The target is a DUF2218 domain-containing protein from Terasakiella pusilla, and the sequence used here may be just one domain of it.

Target sequence: MIGCHAIVKTEQASKYLQQLCKHFSHKIEVEYTPTAGLIKFPPAFCELKATPDSLTFYFETESTENQKVYQDVLESHLVRFAHKETLSFVWKEGAV

The binder is a nanobody of 112 residues, numbered sequentially along the chain rather than by an antibody scheme.

Starting nanobody: EVQLVESGGGLVQAGGSLRLSCVASGITLEDSWMAWYRQPPGNERDWVATIADDTIKYADSVKGRFTVSRDNAKNTLYLQMNSLEPEDTATYYCWDVFRNIWGQGTLVTVSS

Folding the sequences together gives this model.
């Protein structure tokens, strides 16, 4: 399993976390609170953490090639939720 | 039982076209995230394209030449490959992300 993460600066982190987790919970196993989330894509998973000024994503995936699918889909969903602000994603390898 | 079966591979000359199919049974493709990957001979499996909800993305090396689509009535995912190059030679796989199921692959050989 290989990790990657992104830290997204936003004052709406908890709102986006809950929107994303609620959206995926209709299709796959998701656990979340206003400040923490876990989206499962066995054997991969995504952890989310919200603070007042940031939303952090951490993926563990089977390969770096598979990370691309998760990153692209996650980004496009957040962009749709956050159409009133521009979010910046910089994916880095490893844990936060 | 859930299965993905790729077909449509074969030998084609550079500049030619092929359409690959990925037929699903036991699941509904519309409900999942789907992707195409390829494995060139002696190399790692590389990402080609994603279709997930209303997200469609392509690898830079195939942009403008390949198109992913699906036919929900036939429960089939397609990859239309145009302007093929020898570097496109690979075994092509479809991947159901939510269920972590891969097809067996279909071989595409592009001759110069």
């Amino acid at each position: 399993m290989i990790g990657c993460h992104a830290i997204v600066k936003t004052e709406q982190a908890s709102k986006y976390l809950q929107q994303l987790c609620k959206h995926f919970s209709h299709k796959i196993e998701v656990e979340y609170t206003p400040t923490a989330g876990l989206i499962k894509f066995p054997p991969a998973f995504c952890e989310l953490k919200a603070t007042p000024d940031s939303l952090t994503f951490y993926f563990e995936t089977e390969s770096t090639e598979n990370q691309k699918v998760y990153q692209d889909v996650l980004e496009s969903h957040l962009v749709r939720f956050a159409h009133k602000e521009t979010l910046s994603f910089v994916w880095k390898e490893g844990a936060v | 039982e859930v299965q993905l079966v790729e077909s449509g591979g074969g030998l084609v000359q550079a500049g030619g076209s092929l359409r690959l199919s990925c037929v699903a049974s036991g699941i509904t493709l519309e409900d999942s995230w789907m992707a195409w990957y390829r494995q060139p001979p002696g190399n790692e499996r590389d990402w080609v394209a994603t279709i997930a909800d209303d997200t469609i993305k392509y690898a830079d090396s195939v942009k403008g030449r390949f198109t992913v689509s699906r036919d929900n009535a036939k429960n089939t995912l397609y990859l239309q490959m145009n302007s093929l190059e020898p570097e496109d030679t690979a075994t092509y796989y479809c991947w159901d992300v939510f269920r972590n199921i891969w097809g067996q692959g279909t071989l595409v050989t592009v001759s110069s």

The site is mostly helical. One face runs from target E65 to R80, carrying V69, Y70 and V73 among polar neighbors such as N66, D72, S76 and H77. Beside it lie helical F24 and K27, strand residue F41 and loop residues I28, P42 and P43. All structures and binding effects described here are computed, and none is measured. Each design is compared with the parent, the best sequence up to that point.

We begin with K57R in the nanobody's CDR2, where the lysine rests against target D72. The replacement is strongly disfavored by the calculation. Arginine keeps the contact and adds a salt bridge to D72, so the contacts do not explain the loss. The starting sequence remains the parent.

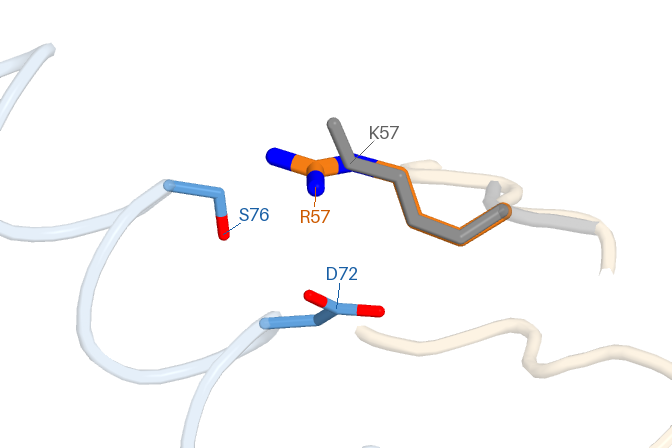
K57R near target D72 and S76, with the old side chain in gray, the new one in orange and target residues in blue. Here and below, any dashes link polar atoms that lie close in one sampled model; the text counts only contacts that most of the models share.

The next design pairs D54E in CDR2 with F98L in CDR3. The aspartate only grazes target R80, while the phenylalanine lies against target K27, I28 and F41. Together they are expected to help, and this design becomes the parent. The longer glutamate reaches R80 and forms a salt bridge, and leucine keeps I28 and F41 while letting go of K27. Better charge pairing or a better nonpolar fit could be responsible, but neither replacement can be credited alone.

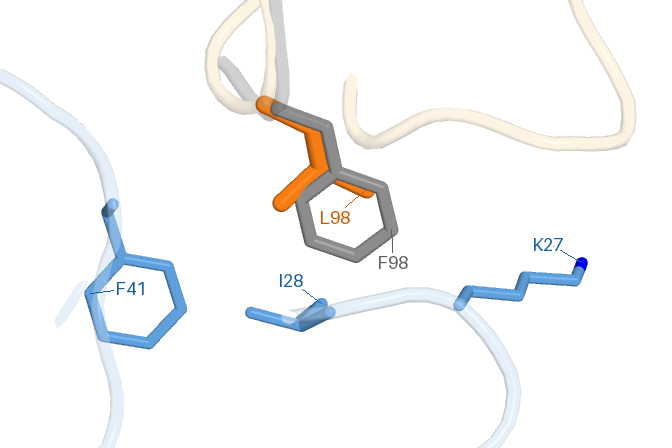
F98L beside target K27, I28 and F41.

T55H changes a CDR2 threonine that touches target V73 and S76 and hydrogen-bonds to S76. The calculation disfavors it, so threonine stays. Histidine still touches both residues but makes no hydrogen bond, and its rigid polar ring may sit awkwardly against the helix.

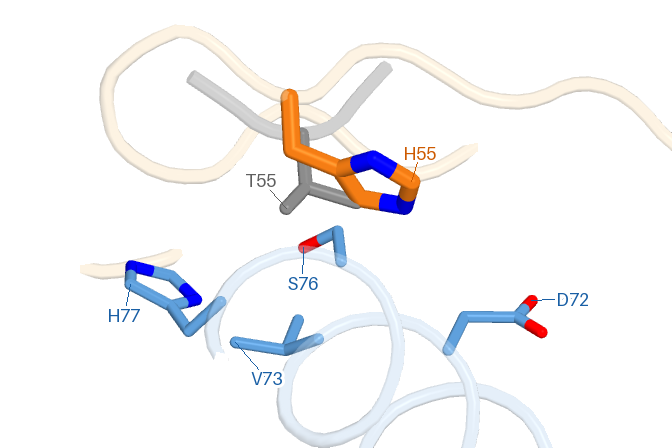
T55H with target D72, V73, S76 and H77.

T55L puts leucine in place of the same threonine, with its V73 contact and S76 hydrogen bond. Predicted binding is about the same, and the parent is kept. Leucine leaves S76 and settles against target D72 and V73. The hydrogen bond therefore looks dispensable, perhaps because nonpolar contact can make up for it, and its loss alone is a poor explanation for the histidine result.

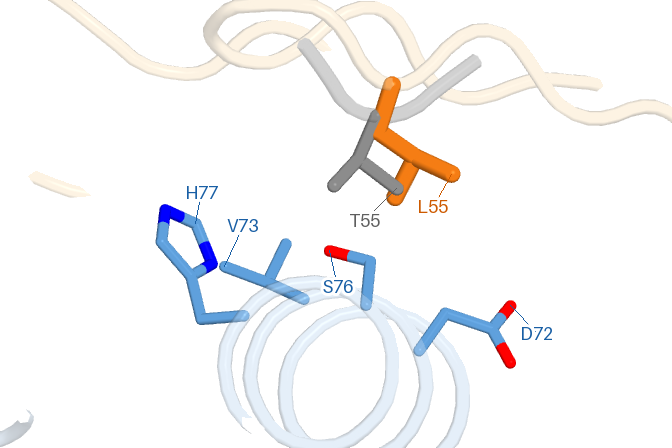
T55L with target D72, V73, S76 and H77.

Back in CDR3, L98D replaces the leucine that contacts target I28 and F41. This is expected to hurt badly, and leucine is retained. The calculation cannot place the variant reliably, so there are no new contacts to read. A likely cause is that a carboxylate pressed against these nonpolar side chains would give up water and find no partner in return.

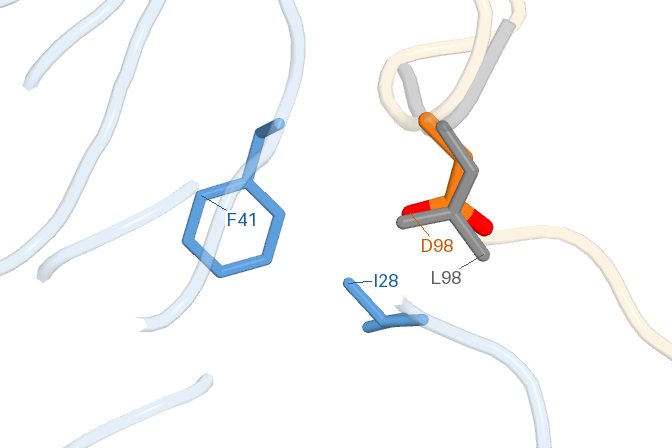
L98D laid onto the parent's pose, near target I28 and F41.

W33L alters CDR1, where the tryptophan spans target F24, F41 and V73. The calculation strongly disfavors this design, leaving the parent in place. Leucine keeps F24 and V73 and meets H77, but it no longer reaches F41, and binder D53 and N100 lose their packing with target H77 and P43. It may surrender the ring's broad contact without offering any polar interaction in exchange.

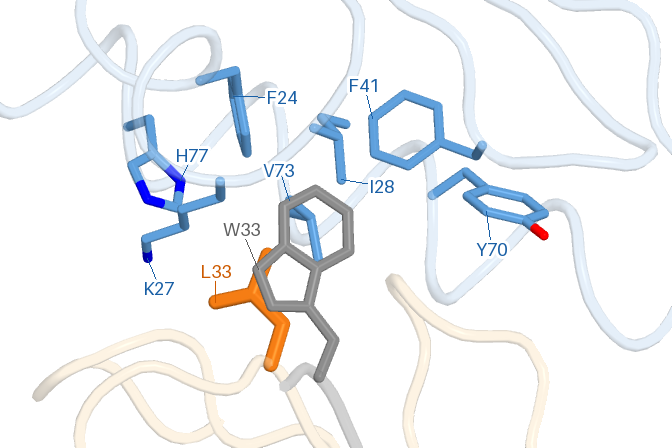
W33L among target F24, F41, V73, H77 and neighboring residues.

Two CDR2 replacements now come together, T50S and E54A. The threonine lightly brushes target V69 and V73, and the glutamate holds the salt bridge to target R80. The pair is expected to hurt considerably and is dropped. Neither new side chain keeps a steady contact with the target. The lost salt bridge is the obvious suspect, but a double replacement cannot establish that.

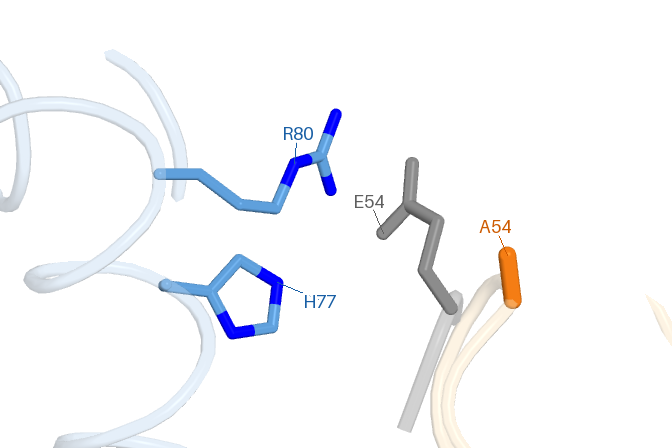
E54A near target H77 and R80.

D31H replaces a CDR1 aspartate that makes only glancing contact with target K27. It is heavily disfavored by the calculation, and aspartate stays. The histidine variant gains a backbone hydrogen bond to K27, while binder D53 loses its packing against target H77. Removing a negative charge near the lysine may be costly, though the contacts alone do not account for so large a drop.

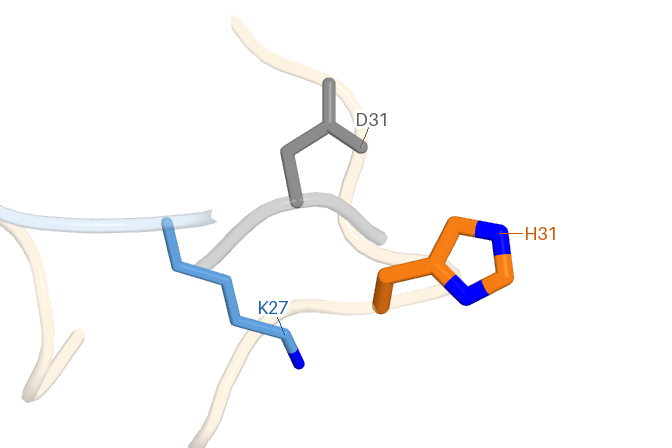
D31H next to target K27.

V97I enlarges a CDR3 valine that sits against target V69 and Y70. The extra carbon is expected to hurt, so the parent is unchanged. Isoleucine touches the same residues, and framework W47 even gains contact with target E65 and V69. Valine may already fill the available space, but the contacts show no clear fault.

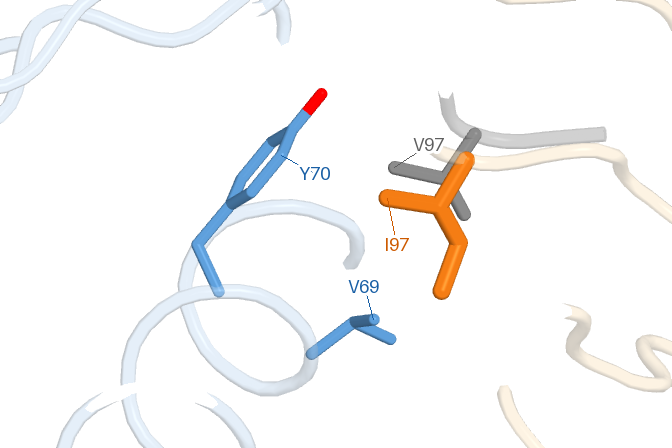
V97I against target V69 and Y70.

T50S is next tested by itself, removing a methyl group from the threonine that skims target V69 and V73. The calculation disfavors it sharply, and threonine is kept. Serine has no steady target contact, which suggests that threonine's branch fills a small gap or steadies CDR2. Since this replacement alone produces a large predicted loss, the earlier double design tells us little about E54A.

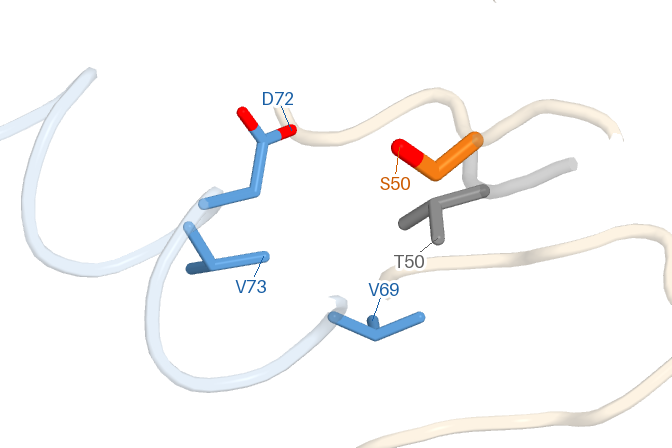
T50S near target V69, D72 and V73.

W33D puts a small acid where tryptophan covers target F24, F41 and V73. The replacement is favored by the calculation and joins the parent. Aspartate gives up the two phenylalanines, touches V73 and H77, and hydrogen-bonds to H77, a role that binder D53 relinquishes. Binder A35 and W47 also come against target V69, and the D31 backbone bonds to target K27. Leucine reaches H77 too but cannot hydrogen-bond through its side chain, so the gain plausibly comes from polar pairing and a reseated interface rather than smaller size alone.

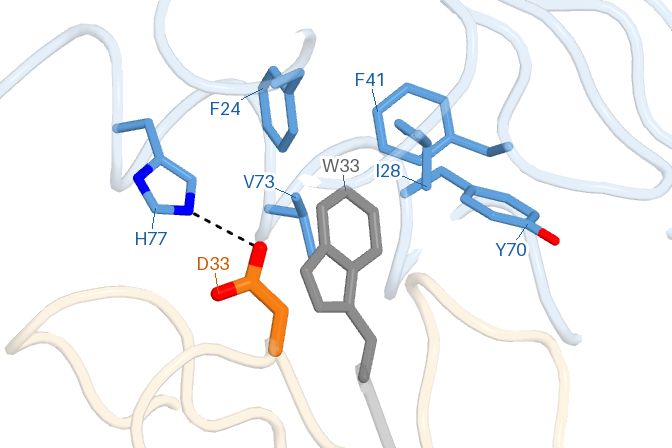
W33D among target F24, F41, V73, H77 and neighboring residues.

D53A trims a CDR2 aspartate that, in this parent, touches target H77 and forms a salt bridge with R80. It is expected to help, and alanine is carried forward. The methyl group lies against target S76 and H77, and the salt bridge is gone. With D33 now bonding to H77, a second acid nearby may cost more in repulsion and lost hydration than its salt bridge returns.

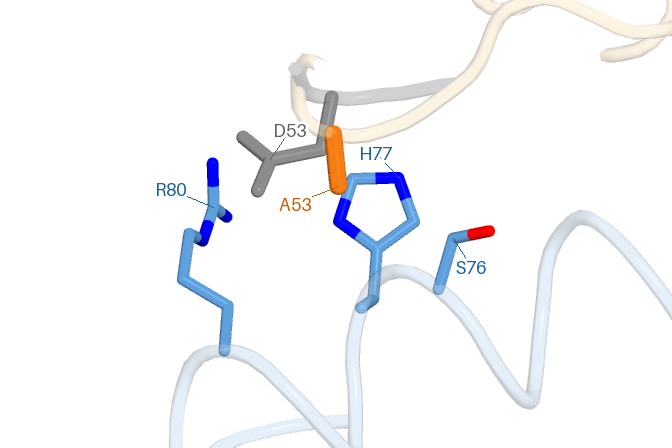
D53A with target S76, H77 and R80.

The following design combines T50Q and L98Y. By now binder T50 hydrogen-bonds to target D72, and L98 nestles among target F24, K27, I28 and F41. The calculation strongly disfavors the combination, and neither replacement is kept. Glutamine preserves the D72 bond and adds V69, while tyrosine preserves leucine's contacts and hydrogen-bonds to H77. Binder N100, however, loses target P42. Either larger side chain could be crowding the interface, and this design cannot say which.

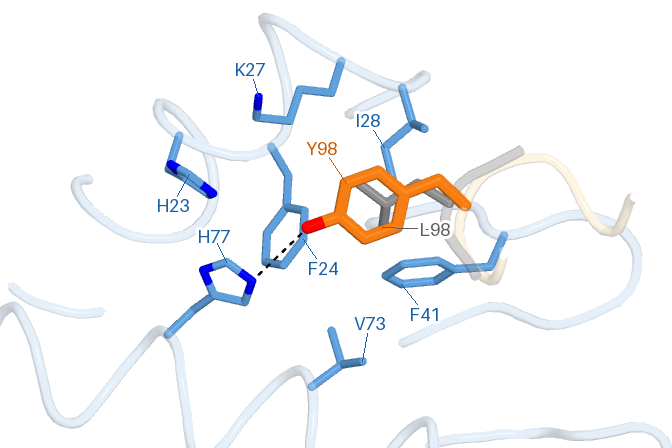
L98Y among target F24, K27, I28, F41, H77 and neighboring residues.

L98M changes only the leucine within that F24, K27, I28 and F41 cluster. The expected effect is neutral, so leucine remains. Methionine touches the same target residues, suggesting that a flexible nonpolar side chain of similar size fills the space equally well.

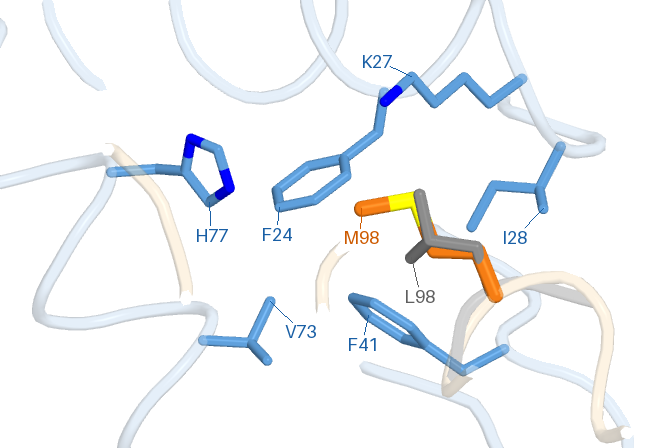
L98M among target F24, K27, I28, F41 and neighboring residues.

D33F and L98V are made together. The aspartate contacts target V73 and hydrogen-bonds to H77, and the leucine occupies the neighboring cluster. This design is expected to hurt a great deal and is set aside. Phenylalanine touches F24, K27, V73 and H77 without the hydrogen bond, and valine reaches only I28 and F41. Framework Y37 also loses its hydrogen bond to target N66. Lost polar pairing and an underfilled cluster are both plausible causes, and they cannot be separated here.

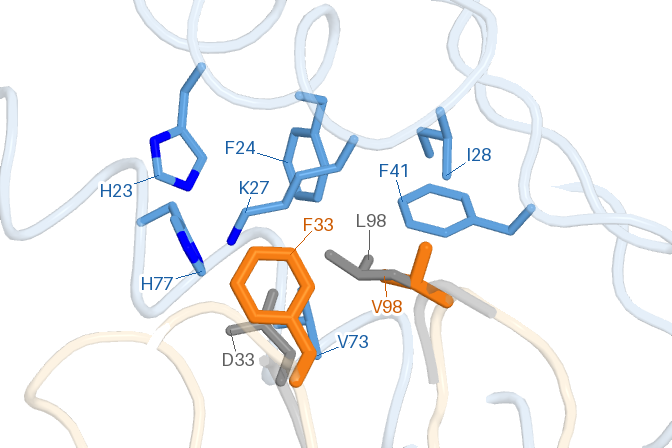
D33F and L98V among target F24, K27, I28, F41, V73 and H77.

K57R returns on the current parent, where the lysine forms salt bridges with target D72 and E75. The calculation finds essentially no difference, and lysine is kept. Arginine makes the same salt bridges but also approaches the like charge of target K68. This replacement carries a large predicted penalty in the starting sequence, so its effect evidently depends on the surrounding interface.

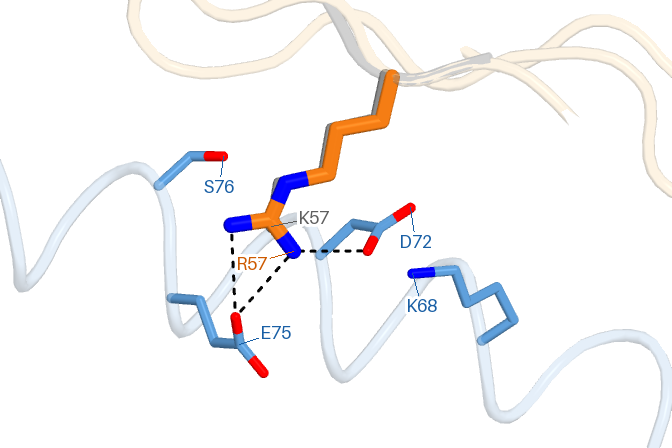
K57R with target K68, D72, E75 and S76.

The best design overall carries W33D, D53A, D54E and F98L. It is strongly favored over the start by the calculation, and its interface is predicted with confidence.

Final nanobody: EVQLVESGGGLVQAGGSLRLSCVASGITLEDSDMAWYRQPPGNERDWVATIAAETIKYADSVKGRFTVSRDNAKNTLYLQMNSLEPEDTATYYCWDVLRNIWGQGTLVTVSS

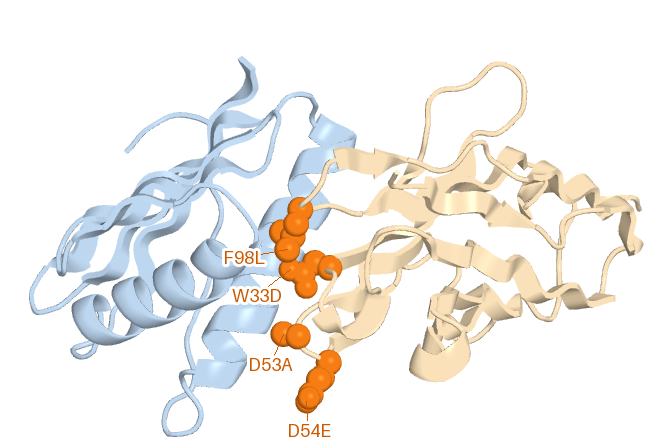
The whole final complex, with the target in pale blue, the binder in pale orange and side chains that differ from the start as orange spheres.

For this target, the predictions favor nonpolar contacts of the right size, bordered by well-placed polar groups. The cluster of target F24, K27, I28 and F41 suits leucine or methionine at binder position 98, and aspartate there is strongly disfavored. Target V69 and Y70 are covered by binder W95 and V97, with valine preferred to isoleucine. Framework Y37 and W47 extend the interface over target E65 to V69, although they and W95 are never varied.

Around target H77, the predictions favor a hydrogen-bonding aspartate at binder position 33 over tryptophan or leucine, with alanine at 53 once that aspartate is present. Target D72 is met by threonine at 50 and by lysine at 57, which also pairs with E75. Aspartate at 31 is preferred to histidine near target K27, and position 55 accepts threonine or leucine. Glutamate at 54 is retained, but its own contribution is unresolved. The replacements to avoid, on these predictions, include serine at 50, histidine at 31 or 55 and a negative charge at 98. Extra hydrogen bonds and salt bridges are no guarantee of stronger predicted binding, so each needs judging in the parent that carries it.